Antibody side chains at the surface of a Halomonas DUF35 protein

The binder covered a surface made of a short, charged helix, neighbouring strands rich in aromatic side chains, and the loops around them. The target was a DUF35 domain-containing protein from Halomonas, possibly just one domain of it, and the binder was an antibody Fv.

Target sequence: MALTKQIDTQKVDRQFEGEVYVAGVEGPEWLMQHHVWSLYLISAKGNLRVFLTDRHAAEEGVPKMGQRLKVTVRWANFVSQKLCFITRYEVLGE

Starting design: VH: EVQLQQSGVELVRAGSSVKMSCKASGYTFTNDIINWVKQRPGQGLEWIGYNYIYNGYIAYNEKFKGKTTLTVDKSSSTAYMQLRSLTSEDSAVYFCARDGKGIFISNFEYWGQGTTLTVSS VL: DIQMTQIPSSLSASLGDRVSISCRASQDIGDFLNWYQQKPDGTIKLLIYFADELQSGVPSRFSGSGSGTDYSLTISNLEQEDIATYFCQQYAGVTVTFGGGTKLEIK

The two are predicted to dock like this:
Amino acid sequence: MALTKQIDTQKVDRQFEGEVYVAGVEGPEWLMQHHVWSLYLISAKGNLRVFLTDRHAAEEGVPKMGQRLKVTVRWANFVSQKLCFITRYEVLGE
Amino acid sequence: EVQLQQSGVELVRAGSSVKMSCKASGYTFTNDIINWVKQRPGQGLEWIGYNYIYNGYIAYNEKFKGKTTLTVDKSSSTAYMQLRSLTSEDSAVYFCARDGKGIFISNFEYWGQGTTLTVSS
Amino acid sequence: DIQMTQIPSSLSASLGDRVSISCRASQDIGDFLNWYQQKPDGTIKLLIYFADELQSGVPSRFSGSGSGTDYSLTISNLEQEDIATYFCQQYAGVTVTFGGGTKLEIK
């Protein structure tokens, strides 16, 4: 009996949605062809460093230290690391 | 409905210049990124550059720097690409393309119909 | 510049088939990859962005996969309207580049 080839049905959870506190803001800086801000976020699940693209910030602004946000974050899957990008955010208050 | 309408067929002599247009409709032009892409017959796609109309930044593929000028007329919602010092290597279909509303650039969601350029000697 | 090697250059398949097209980048592009469809009349449509995100209005029989340097477009249950040339495109590097294209024919 030939071995059945294993089909990889595993899906890596590629995004996070939740409420966060902005603990730091740095930038902008170049990350490949994208001009990005680094946001240092505190959430119930731990701390995250996420990138906010200049294009996104041009339309919605750059979050400030001390704000609470509702965010959606997606991973970009590089060979050696995963980089995290905000895909959506909403300022909830300070 | 977003539309990009490009100027018609261009037949020009080698050594001259051409300016082709890409007219946008169905949205607010001032917050747009317009890309230009070359396709020679039977060949793939080659990115020329973009005009980031919102902030005025223009990026060029190094291969096209010096040959290409990207401009925009906001009052008519029209982007332009000028090619100078034309040779037979410039004969191609040229597309304009608009980025979608995503957070990254260079996601070409909307495409014009293409302008066919033929350069004669 | 980041080179995109697209395989195969042409492909012939039957209605209802499942086909896959691959793209390999000369360096890590971190999911910054799109797939496009160019119909025989020359019109171009975005299918997949960010490696695996399905563009609005695109049938779910199209899917993208891969990471790092190796990416694939899969078309399940081929239909007559899928006759086209398919291109991958990276947007990780300073210069946007495309794969050489895959011409899909239905036999």

Every structure and outcome here was computed, and none was measured at the bench. Numbering runs sequentially along each chain, without an antibody scheme. Binder residues are marked heavy-chain or light-chain, and unmarked residues are the target's.

At the outset, heavy-chain CDR3 lay against Thr53, Arg55 and His56, while the light chain covered Gln33, His34, Arg14 and the stretch from Arg74 to Val79. Each step was judged against the best design so far, the incumbent.

The first step combined heavy-chain Phe104Pro with light-chain Asp31Thr/Ala92Gly, and predicted engagement was impaired. No reliable pose emerged. Heavy-chain Phe104 had packed against His34, Thr53 and Phe85, light-chain Asp31 had hydrogen-bonded to Asn77, and the light-chain Ala92 backbone had bonded to Gln33. Proline lacks both an aromatic ring and a backbone NH, making it a plausible but unproven culprit.

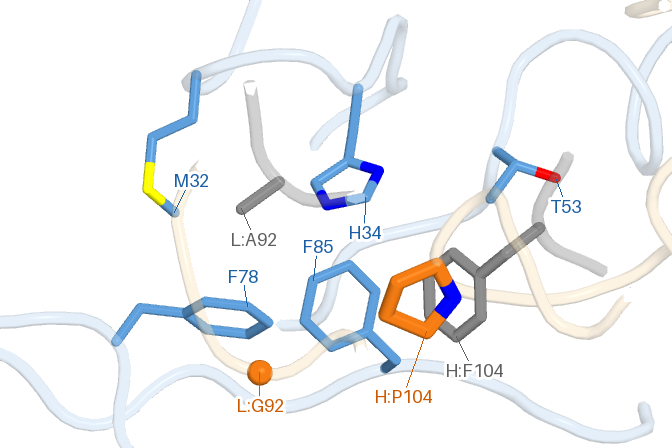
Heavy-chain Phe104Pro and light-chain Ala92Gly near His34, Thr53, Phe78 and Phe85, with old side chains gray, new ones orange and target residues blue. In every panel, a dashed line is a polar contact in that particular model; the text counts only contacts that most of the models share.

Heavy-chain Asn31Lys/Gly102Lys with light-chain Ala92Gly looked like a step backward in the model. Heavy-chain Asn31 had no steady contact, whereas heavy-chain Gly102 and light-chain Ala92 had made backbone bonds to Arg55 and Gln33, respectively. The variant could not be placed confidently, so the responsible swap remained unknown.

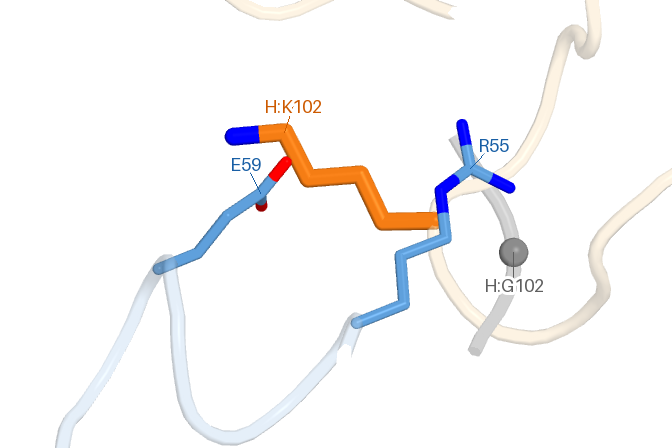
Heavy-chain Gly102Lys, laid onto the earlier pose, near Arg55 and Glu59.

Given light-chain Glu53Gln alone, the binder was predicted to bind far worse. The glutamate had formed a salt bridge with Arg74, and without it the pose became uncertain. Glutamine is nearly the same shape but neutral, which suggested that the charge mattered.

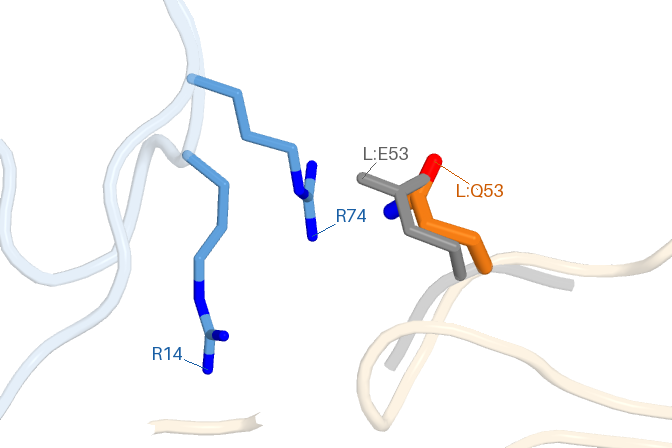
Light-chain Glu53Gln with Arg14 and Arg74.

When the starting design took on heavy-chain Tyr52Phe, its predicted engagement was severely impaired. The tyrosine had only grazed Arg55, yet removing its hydroxyl left no dependable pose. The contacts did not explain this.

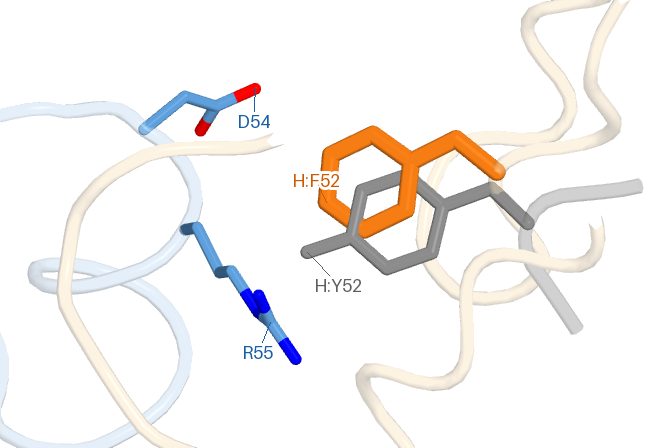
Heavy-chain Tyr52Phe with Asp54 and Arg55.

Heavy-chain Tyr57Arg/Gly100Met with light-chain Ile29Val looked like a computed improvement and became the incumbent. Where the tyrosine had made no steady contact, heavy-chain Arg57 packed on Trp30 and formed a salt bridge with Asp54, a natural pairing for a long, positive side chain. Heavy-chain Met100 kept the backbone bond to Arg55, and light-chain Val29 brushed Asn77 instead of Phe78, while some light-chain packing on Phe78 and Phe85 was lost. The arginine offered the readiest explanation, though it was not isolated.

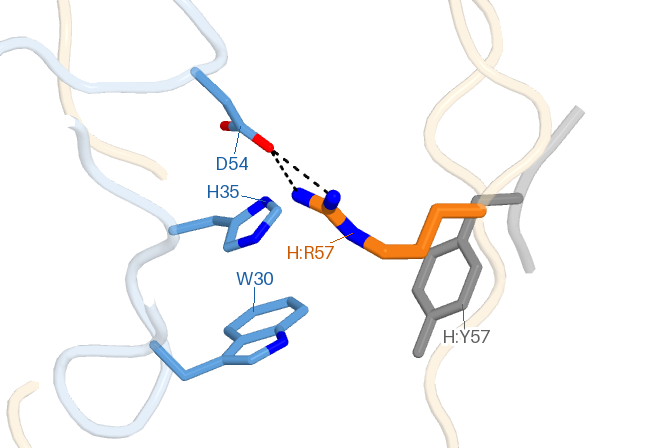
Heavy-chain Tyr57Arg with Trp30, His35 and Asp54.

Given heavy-chain Asp99Ser and light-chain Gly30Ile/Phe50Tyr, the binder was expected to bind much worse. Heavy-chain Asp99 had lightly touched Arg55, light-chain Gly30 had grazed Asn77, and light-chain Phe50 had packed on Arg74 and Ala76. Losing an acid near arginine or crowding the glycine's place could have hurt, but there was no trustworthy pose to check.

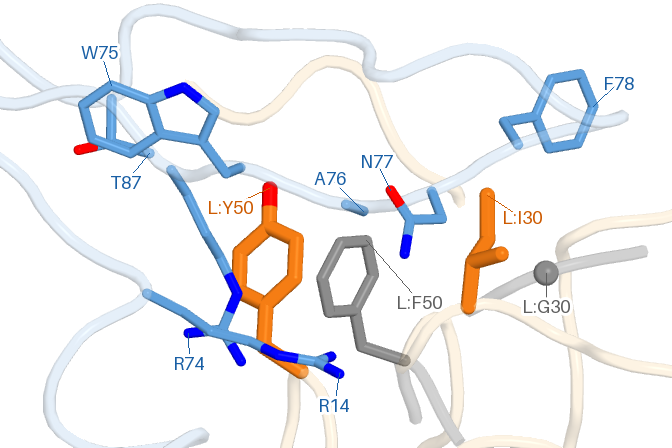
Light-chain Phe50Tyr/Gly30Ile with Arg14, Arg74, Ala76 and Asn77.

With heavy-chain Ile33Val/Gly102Lys/Ile103Thr, predicted engagement was enhanced, and these swaps were carried forward. Heavy-chain Lys102 exchanged the glycine's backbone bond to Arg55 for packing on His56 and a salt bridge with Glu60. Heavy-chain Thr103 gave up the isoleucine's contacts with Thr53, His56, Phe85 and Thr87 and bonded to Arg55 through its backbone, while heavy-chain Val33 kept the packing on Arg55. Nearby, heavy-chain Tyr52 gained contacts with Trp30 and Asp54 as heavy-chain Arg57 lost its salt bridge. Reaching the helix's acidic end probably helped, although the same lysine had been part of a losing combination earlier.

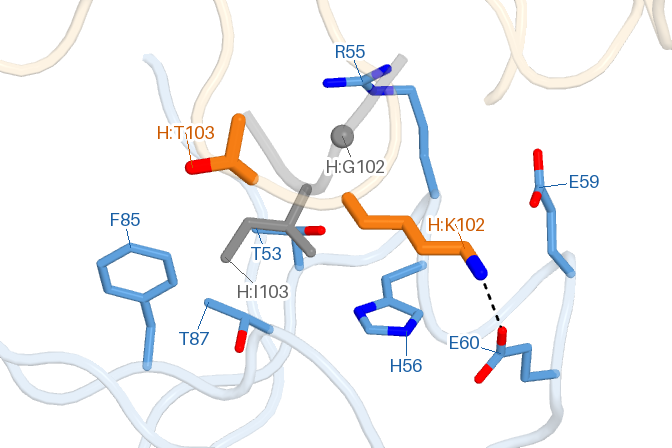
Heavy-chain Ile103Thr/Gly102Lys with Thr53, Arg55, His56, Glu60 and Phe85.

Heavy-chain Tyr52Phe, tried on this new background, looked like an improvement in the prediction and became the incumbent. The tyrosine had packed on Trp30, Asp54 and Arg55 and hydrogen-bonded to Asp54. Phenylalanine lost that bond and the Trp30 contact but lay along Asp54, Arg55 and Ala58. Heavy-chain Asn31 also reached Ala58, and heavy-chain Lys101 packed on Arg55. Since the identical swap had hurt the starting design, its value evidently depended on how the surrounding loops seated the ring.

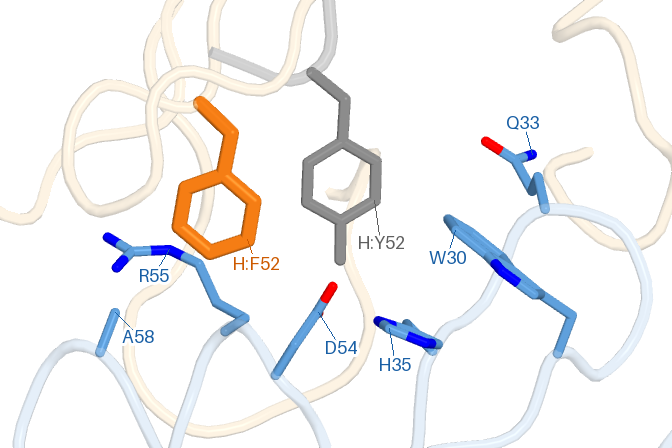
Heavy-chain Tyr52Phe with Trp30, Asp54, Arg55 and Ala58.

Given heavy-chain Phe52Leu/Ile105Pro and light-chain Asp31Thr, the binder was predicted to bind far worse. Heavy-chain Leu52 held only Arg55, losing Asp54 and Ala58. Light-chain Thr31 gave up the aspartate's packing on Ala76 and bonds to Asn77, and merely brushed Arg14 and Arg74. Heavy-chain Pro105 kept Arg55 and added Thr53, but that apparently could not offset the losses on both chains.

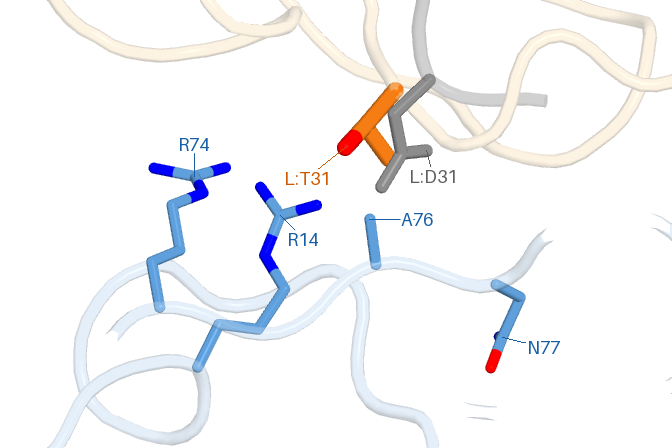
Light-chain Asp31Thr with Arg14, Arg74, Ala76 and Asn77.

When the incumbent took on heavy-chain Arg57Ile/Thr103Trp and light-chain Val96Thr, modelled engagement was impaired. In the incumbent, heavy-chain Arg57 had regained its salt bridge to Asp54, and isoleucine kept only the Trp30 packing. Heavy-chain Trp103 traded a backbone bond to Thr53 for contacts with Phe85 and Thr87, while light-chain position 96 still just grazed Gln33. Heavy-chain Asp99 and Met100 also lost their backbone bonds to Arg55, so the added bulk may have unsettled the loop.

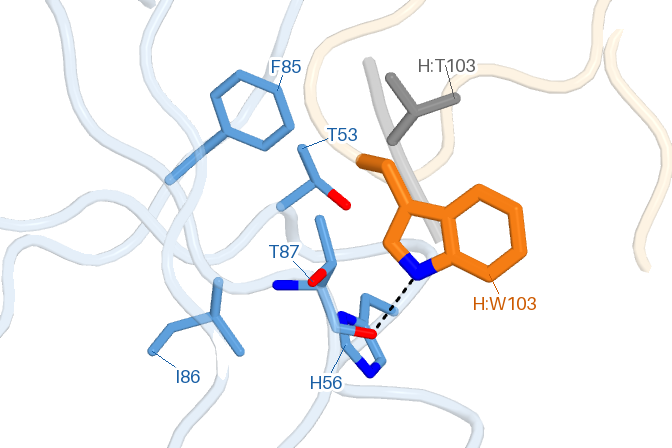
Heavy-chain Thr103Trp with Thr53, Phe85 and Thr87.

Heavy-chain Lys101Gly/Lys102Leu with light-chain Val94Ala looked like a long step backward in the model. The lysines had formed salt bridges with Glu59 and Glu60, respectively, and the valine had packed on Met32. No convincing pose remained, plausibly because neither lysine replacement could pair with an acid.

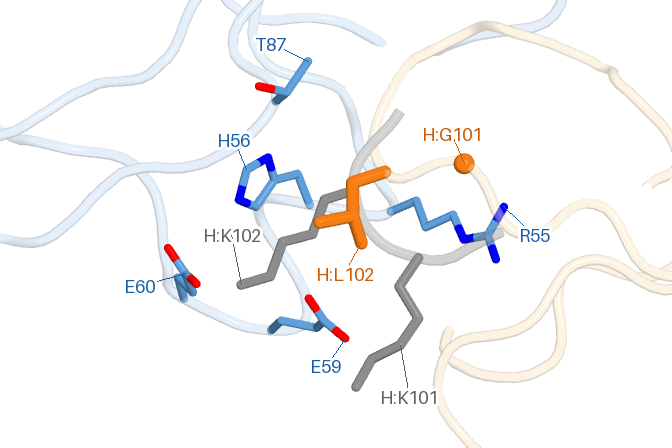
Heavy-chain Lys102Leu/Lys101Gly with Arg55, His56, Glu59 and Glu60.

Given heavy-chain Lys101His/Lys102Arg and light-chain Phe50Tyr, the binder was expected to bind much worse. Heavy-chain His101 made a hydrogen bond to Glu59 in place of the salt bridge, heavy-chain Arg102 bridged both Glu59 and Glu60, and light-chain Tyr50 packed on Arg74 and Phe85 as before. Contacts with Ala58, Thr53 and His34 slipped elsewhere, but these changes did not readily explain so large a drop.

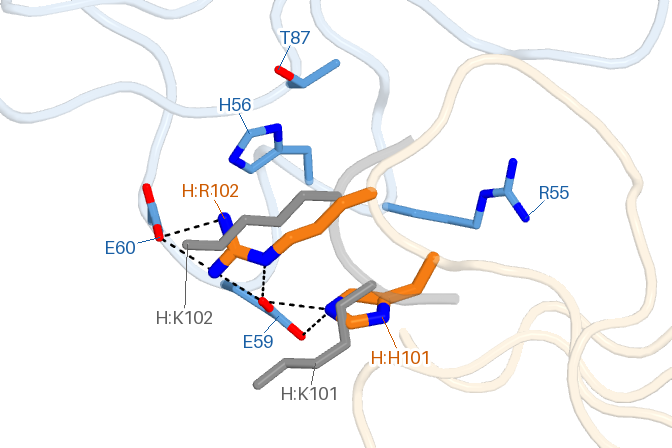
Heavy-chain Lys102Arg/Lys101His with Arg55, His56, Glu59 and Glu60.

With heavy-chain Asn31Tyr/Arg57Lys and light-chain Phe32Tyr, predicted engagement was sharply impaired. Heavy-chain Asn31 had contacted Arg55 and Ala58, heavy-chain Arg57 had held Trp30 and Asp54, and light-chain Phe32 had nestled among His34, Asn77 and Phe78. Two of these swaps were chemically mild, but without a reliable pose none could be cleared or blamed.

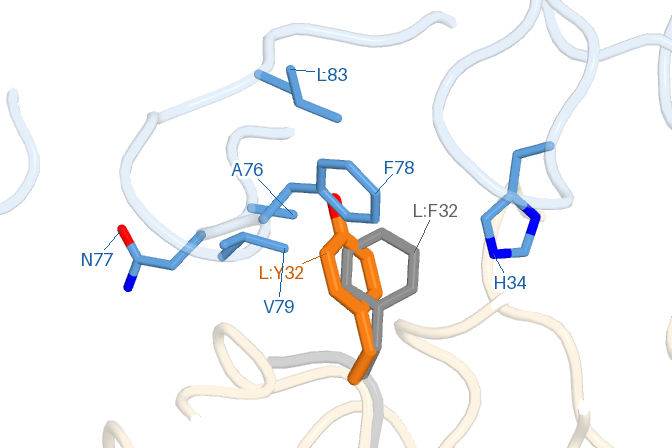
Light-chain Phe32Tyr, laid onto the earlier pose, near His34, Asn77 and Phe78.

Heavy-chain Lys102Leu/Phe104His with light-chain Val94Thr looked like a large computed setback, with no settled pose. It removed the charge facing Glu60 and put polar groups where heavy-chain Phe104 had met His34, Thr53, Leu83 and Phe85 and where light-chain Val94 had met Met32. Any of these mismatches could have contributed.

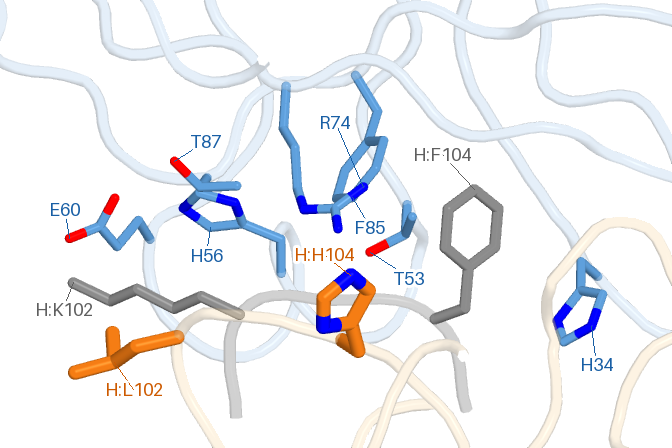
Heavy-chain Phe104His/Lys102Leu, laid onto the earlier pose, near His34, Thr53, Glu60 and Phe85.

Given heavy-chain Phe52Tyr/Tyr54Trp/Lys102His, the binder was predicted to bind far worse. Heavy-chain Tyr52 regained Trp30 and its bond to Asp54 but left Ala58, and heavy-chain Trp54 added Asp54 to its Ala58 packing. Heavy-chain His102 bonded to Thr53 and Glu59 but lost the Glu60 salt bridge, and heavy-chain Lys101 stopped packing on Arg55 and Glu59. The new contacts seemingly did not replace the lysines' hold on the helix.

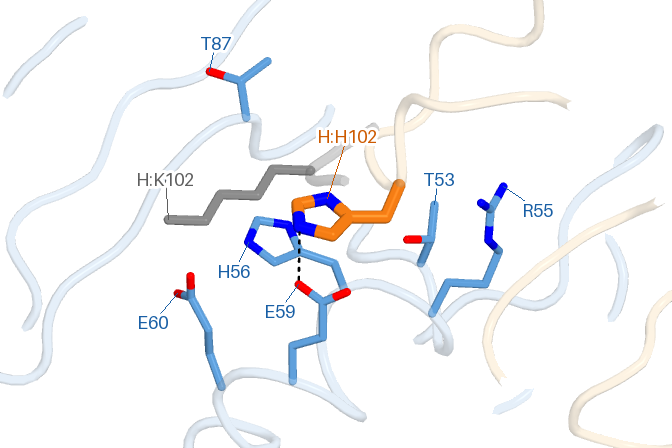
Heavy-chain Lys102His with Thr53, Arg55, His56, Glu59 and Glu60.

The best design was therefore the one from the eighth step, carrying heavy-chain Ile33Val/Tyr52Phe/Tyr57Arg/Gly100Met/Gly102Lys/Ile103Thr and light-chain Ile29Val. It had a confidently modelled interface and was predicted to bind far better than the start.

Final design: VH: EVQLQQSGVELVRAGSSVKMSCKASGYTFTNDVINWVKQRPGQGLEWIGYNFIYNGRIAYNEKFKGKTTLTVDKSSSTAYMQLRSLTSEDSAVYFCARDMKKTFISNFEYWGQGTTLTVSS VL: DIQMTQIPSSLSASLGDRVSISCRASQDVGDFLNWYQQKPDGTIKLLIYFADELQSGVPSRFSGSGSGTDYSLTISNLEQEDIATYFCQQYAGVTVTFGGGTKLEIK

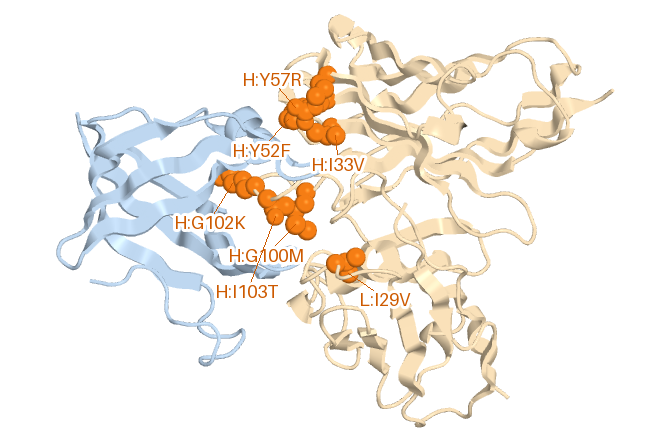
The whole final complex, with the target pale blue, the binder pale orange and side chains that differ from the start as orange spheres.

The predictions favored a binder that matched this target's charges patch by patch. Along the helix, that meant heavy-chain Arg57 facing Asp54 and Trp30, heavy-chain Lys101 and Lys102 facing Glu59 and Glu60, and backbone hydrogen bonds around Arg55. Opposite Arg14 and Arg74, it meant acids at light-chain positions 52 and 53, the latter supported by a single swap. The favored design also kept light-chain Asp31 against Asn77, and phenylalanines at heavy-chain 104 and light-chain 32 and 50 against the strands. Phenylalanine at heavy-chain 52 was favored only after its surroundings had changed.

The changes to avoid, judged mostly from combined swaps, were neutralizing those charges, making the nonpolar contacts more polar, and adding bulk at heavy-chain 103 at the expense of backbone bonds. Even keeping a positive charge while exchanging lysine and arginine was no guarantee of preserving predicted binding.